Q: Which surface of the target does the binder cover?

A: It covers the N-terminal strand of a putative anti-sigma factor antagonist from an unclassified bacterium. The binder is a nanobody whose CDR3 pairs with that strand through backbone hydrogen bonds. All structures and outcomes here are computed, and none has been checked by experiment.

Q: The target, possibly one domain of a larger protein, is: MELMIERDGARVNIKPEEEIHFDNYKEVEAAIVKEIEAGATEVSLDLSNVTTLYSMTLGMFNKIAAAISEKGGRFVLTNINSDIRKVMKATRLDKIITVR

The starting nanobody is: QVQLVESGGGLVQAGGTLKLSCAASGSIFSLYAMAWYRQAPGKQRELVASIDVGGNIEYADSVKGRFTISKDNAENTLYLRMNSLKPEDTAVYYCKALRRIGKTKYGYWGQGTQVTVSS

How do they meet?

A: Numbering runs sequentially along each chain, without an antibody scheme. Binder residues 103 to 109 lie along the target from Met1 to Arg7, and the binder's Lys96 forms a salt bridge with the target's Glu6.

Q: What does T104V+Y108G do in CDR3?

A: Predicted affinity decreases sharply, with no reliable binding pose. In the parent sequence, Thr104 rests against the target's Leu3 and Ile5, while Tyr108 packs and hydrogen-bonds with its Arg7. Glycine removes that side chain and may loosen the strand.

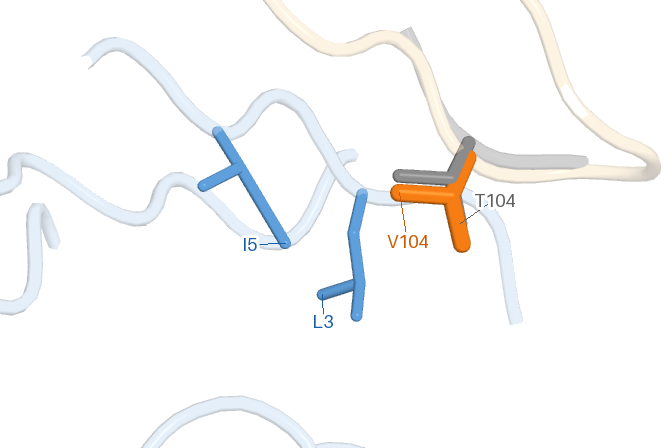
T104V beside target Leu3 and Ile5, with the old side chain gray, the new one orange and target residues blue. In every panel, a dashed line is a polar contact in that particular model; some don't hold up in repeat predictions, and the text doesn't count them.

Q: And K103A+K105R?

A: It underperforms in silico. The original lysines cover target Met1, Glu2 and Met4 and pair with the strand's backbone. Alanine offers less packing surface, but the variant's placement is too uncertain to confirm a cause.

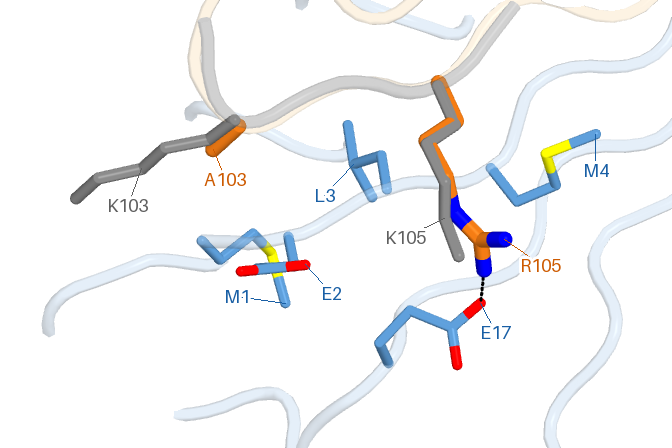
K103A and K105R with target Met1 to Met4 and Glu17.

Q: How does L98W+Y106Q fare?

A: Predicted affinity decreases, and the pose is uncertain. Binder Leu98 normally touches target Met4, and Tyr106 lies against Ile5 and Arg7. Either tryptophan's bulk or the missing tyrosine ring could be responsible.

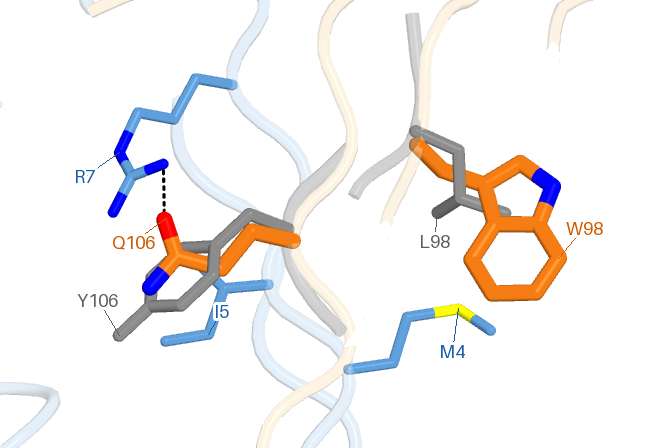
L98W and Y106Q with target Met4, Ile5 and Arg7.

Q: What about K103L+Y108P?

A: This variant underperforms badly in silico, with no trustworthy pose. Proline cannot reproduce Tyr108's side-chain hydrogen bond to target Arg7, and it probably distorts the pairing strand.

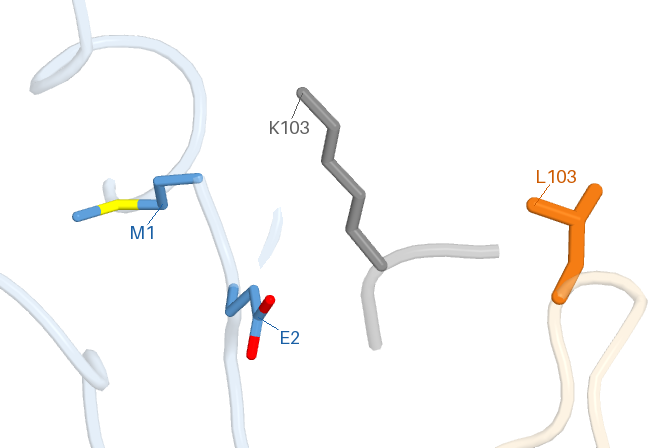
K103L laid onto the parent's pose, near target Met1 and Glu2.

Q: What happens with R100H+Y106M?

A: Predicted affinity decreases, and the complex is poorly defined. Binder Arg100 only grazes target Glu2, so losing Tyr106's broader packing on Ile5 and Arg7 seems the likelier cost.

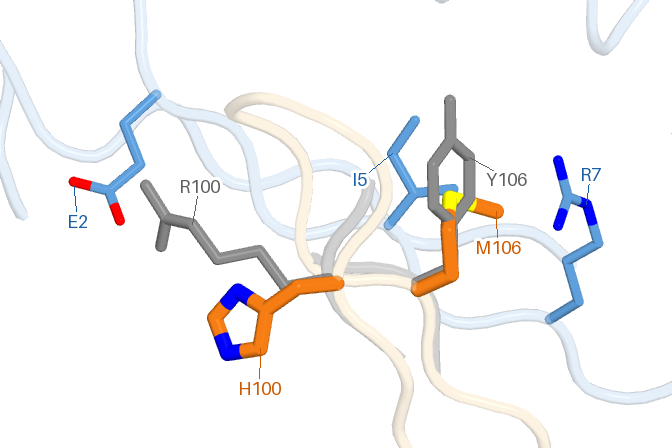
R100H and Y106M with target Glu2, Ile5 and Arg7.

Q: And K96N+Y106M?

A: It underperforms in silico. Neutral Asn96 gives up the salt bridge to target Glu6, and Met106 keeps Ile5 but loses Arg7. New packing by framework Trp109 on Glu6 apparently does not compensate.

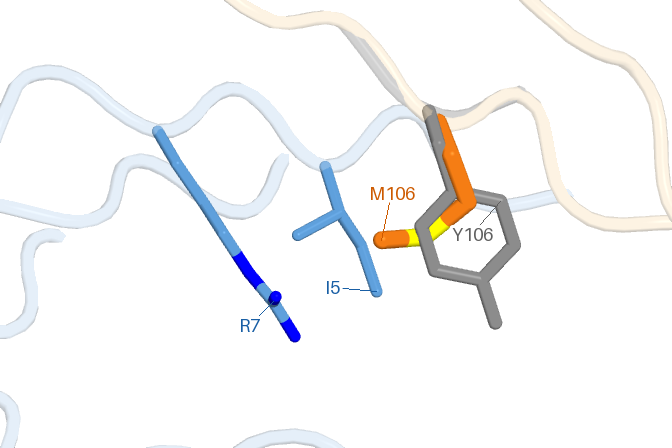
Y106M beside target Ile5 and Arg7.

Q: What comes of R100I+K103R+Y106L+Y108H?

A: Predicted affinity decreases, without a dependable pose. Both tyrosines that contact target Arg7 are replaced, which may matter, but the mutations cannot be separated.

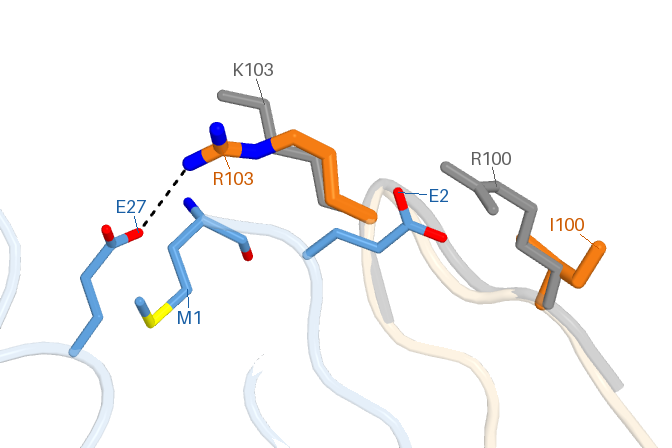
R100I and K103R with target Met1, Glu2 and Glu27.

Q: How does T104I+Y108E do?

A: It outperforms in silico and becomes the parent sequence. Ile104 keeps threonine's contacts with target Leu3 and Ile5, offering those hydrophobic residues a fully nonpolar partner. Glu108 still packs on Arg7 and trades tyrosine's hydrogen bond for a salt bridge. Either could explain the gain. In the framework, Gln1 now touches target Arg7 and Arg45 pairs with Asp8, while binder Leu98 and Lys105 leave Met4.

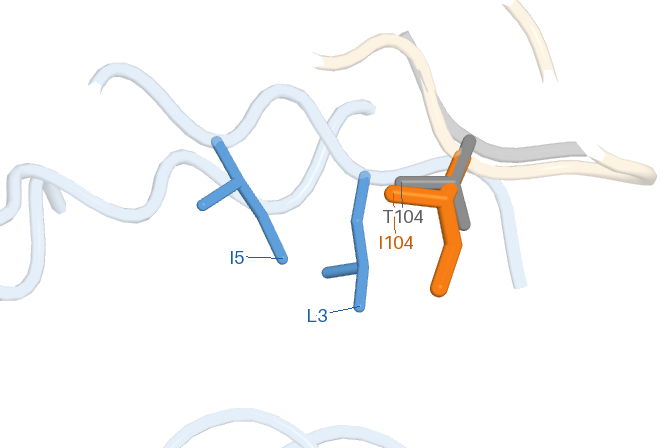
T104I beside target Leu3 and Ile5.

Q: What does K103L+K105R do to this parent?

A: Predicted affinity is about unchanged, so the parent stays. Leu103 reproduces lysine's packing on target Met1 and Glu2, suggesting that charge is optional there. Arg105 keeps the backbone bonds and adds a salt bridge to Glu17, with no net benefit.

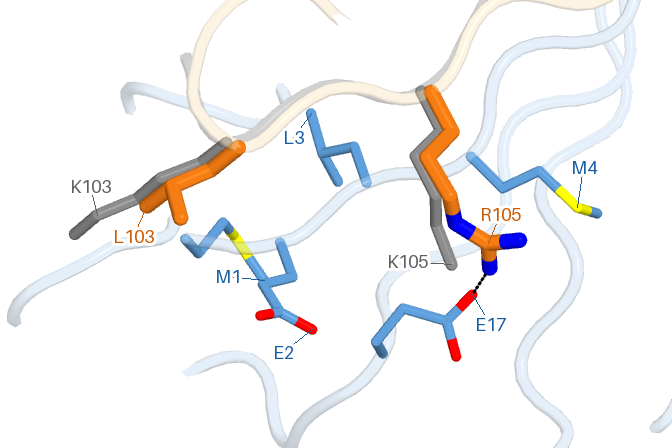
K103L and K105R with target Met1 to Met4 and Glu17.

Q: And K96P+I104V+K105Q+Y106H?

A: Predicted affinity decreases steeply, and no convincing pose emerges. Proline removes the charge facing target Glu6 and may disturb the base of CDR3, while the other mutations alter the stretch along Leu3, Ile5 and Arg7.

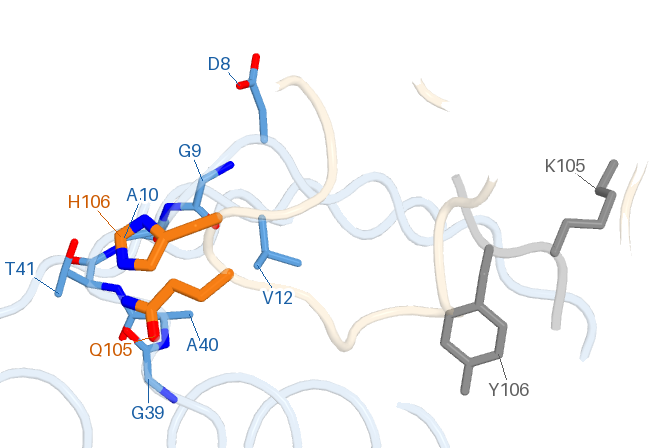
K105Q and Y106H laid onto the parent's pose, with target residues including Asp8, Val12 and Glu42.

Q: What about R100H+G107K?

A: The variant ties with the parent in silico and is not kept. Lys107 preserves glycine's backbone bonds to target Ile5 and Arg7 and adds packing on Met4 and Glu6. That may offset the lost salt bridges from binder Arg100 to Glu2, present in this parent, and from Lys96 to Glu6.

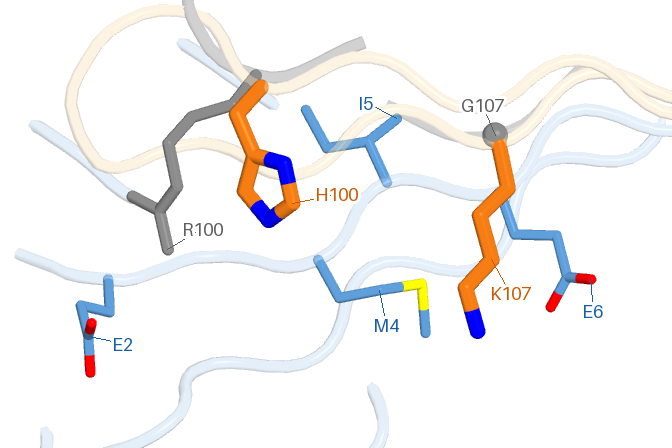
R100H and G107K with target Glu2, Met4, Ile5 and Glu6.

Q: How does I104L+K105T+Y106F+G107T fare?

A: It underperforms by a wide margin in silico. These consecutive residues run along target Leu3 to Arg7, and even conservative swaps could shift their fit. With the pose unresolved, contacts cannot identify the cause.

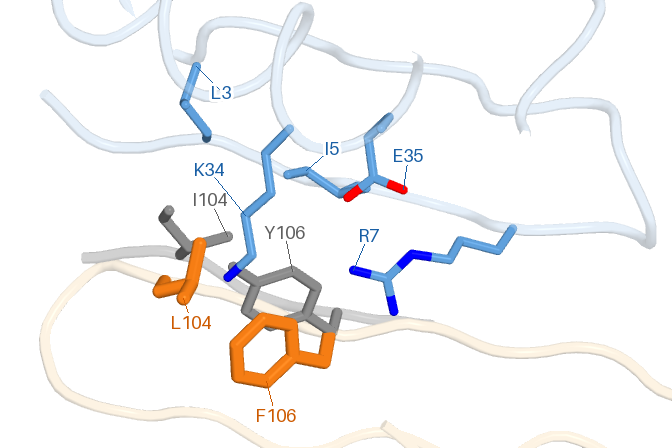
I104L and Y106F laid onto the parent's pose, with target Leu3, Ile5, Arg7, Lys34 and Glu35.

Q: And K96R+R100K+G107F+E108W?

A: Predicted affinity decreases. Phe107 gains packing on target Met4 and Glu6, and Trp108 still lies against Arg7. However, the salt bridges to Glu6, Glu2 and Arg7 all disappear, which probably outweighs the added surface. Keeping positive charges at 96 and 100 does not preserve their pairings.

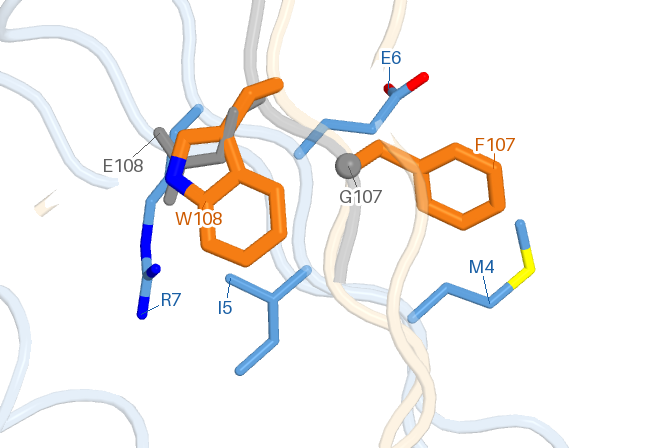
G107F and E108W with target Met4 to Arg7.

Q: What does R100K+G107E give?

A: A large decrease in predicted affinity. Glu107 packs on target Met4 and Glu6, but puts its negative charge beside Glu6's, so repulsion is a likely cause. The binder also loses its salt bridges to Glu2, Glu6 and Asp8.

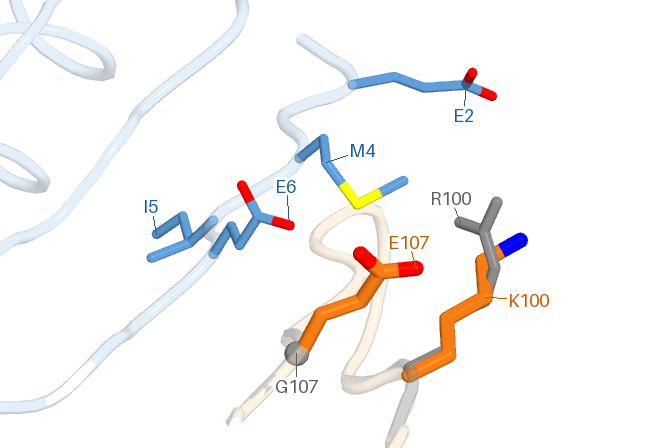
R100K and G107E with target Glu2, Met4, Ile5 and Glu6.

Q: What about K96S+K103H?

A: It underperforms severely in silico. His103 retains lysine's contacts at the target's N-terminus, but Ser96 no longer reaches Glu6, and framework Arg45 loses Asp8. The R100H+G107K variant tolerates losing the Glu6 bridge, so that alone may not explain the drop.

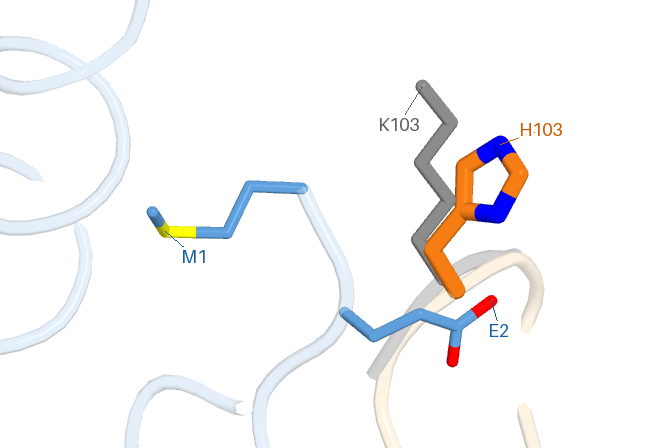
K103H beside target Met1 and Glu2.

Q: And I28P+K103R+K105L+E108Y?

A: Predicted affinity decreases. Arg103 adds a salt bridge to target Glu18, and Leu105 packs on Met4. Against that, Tyr108 returns to a hydrogen bond with Arg7, and binder Arg100 loses Glu2. The missing charge at 108 is a plausible cost, though Pro28 in CDR1 could act indirectly without contacting the target.

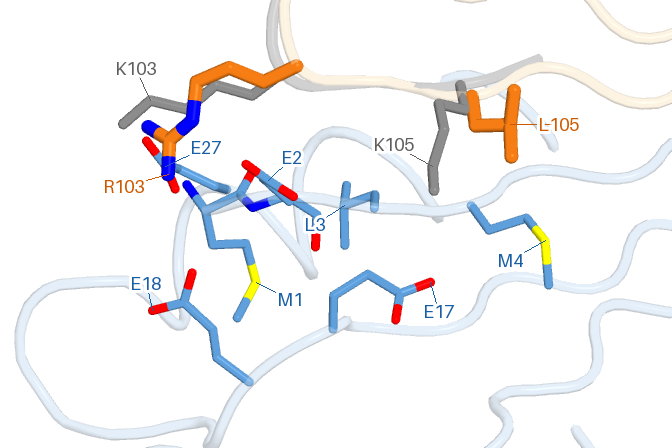
K103R and K105L with target residues including Met4, Glu17, Glu18 and Glu27.

Q: How does I104V+K105L do?

A: It performs about like the parent in silico and is not carried forward. Val104 still touches target Leu3 and Ile5, so the smaller branched side chain seems tolerated. Leu105 gains Met4, while binder Arg100 loses its bridge to Glu2.

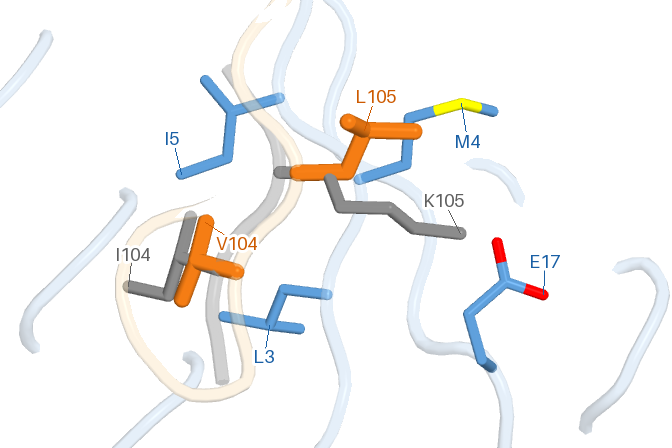
I104V and K105L with target Leu3, Met4, Ile5 and Glu17.

Q: What about G54D+K103R+K105L+G107L?

A: Predicted affinity increases, making this the parent sequence. Leu105 and Leu107 both pack on target Met4, a good match for its nonpolar side chain, and Leu107 also touches Glu6 without bringing a like charge. Arg103 adds a salt bridge to Glu27, and the backbone pairing holds. Asp54 in CDR2 makes no lasting contact, binder Lys96 loses Glu6, and Ile104 loses Leu3. No single mutation can be credited.

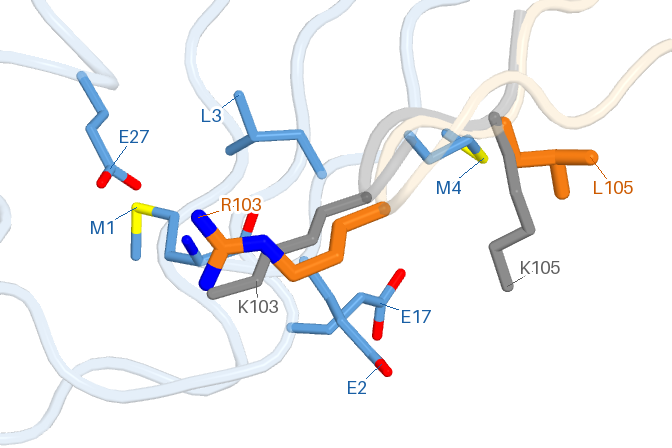
K103R and K105L with target Met1 to Met4, Glu17 and Glu27.

Q: And V53I+L98A?

A: It outperforms the parent in silico and is kept. Neither position 53 in CDR2 nor 98 in CDR3 holds a steady target contact before or after, so contacts do not explain the gain. An effect on loop shape is possible.

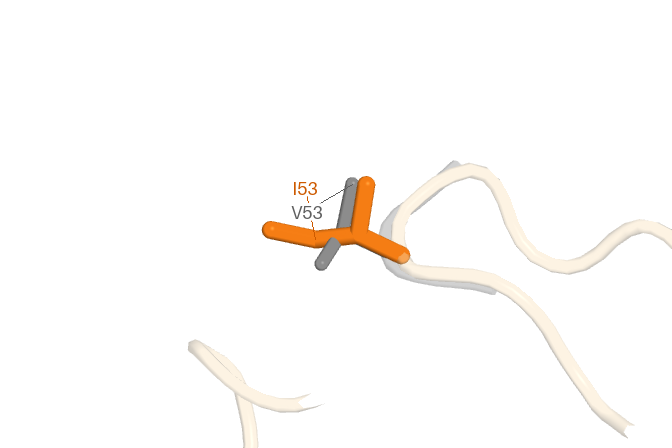
V53I, with no target residue close enough to draw.

Q: Which design is best overall?

A: That variant, which carries V53I+G54D+L98A+K103R+T104I+K105L+G107L+Y108E. It far outperforms the start in silico, with a confidently modelled interface. Its sequence is: QVQLVESGGGLVQAGGTLKLSCAASGSIFSLYAMAWYRQAPGKQRELVASIDIDGNIEYADSVKGRFTISKDNAENTLYLRMNSLKPEDTAVYYCKAARRIGRILYLEWGQGTQVTVSS

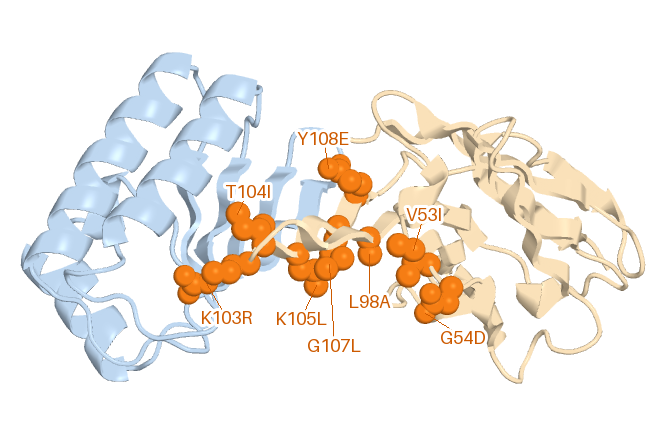
The final complex, with the target pale blue, the binder pale orange and side chains that differ from the start as orange spheres.

Q: What does this target want from a binder?

A: The predictions favor a strand whose backbone pairs with target Leu3, Ile5 and Arg7 through binder positions 103, 105, 107 and 109. Along it, they favor a branched hydrophobic residue at 104 against Leu3 and Ile5, leucines at 105 and 107 over Met4, and Tyr106 against Ile5 and Arg7.

Complementary charges flank this core. Glu108 pairs with target Arg7, framework Arg45 with Asp8, and Arg103 with Glu18 in the final model, although position 103 is more permissive. Framework Trp109 hydrogen-bonds to Glu6 and packs on Glu6 and Asp8.

The predictions disfavor an acid at 107 and glycine or proline at 108. Every variant replacing Tyr106 or Lys96 also underperforms in silico, even though Lys96's salt bridge appears dispensable. Since mutations always come in groups here, these preferences remain inferences.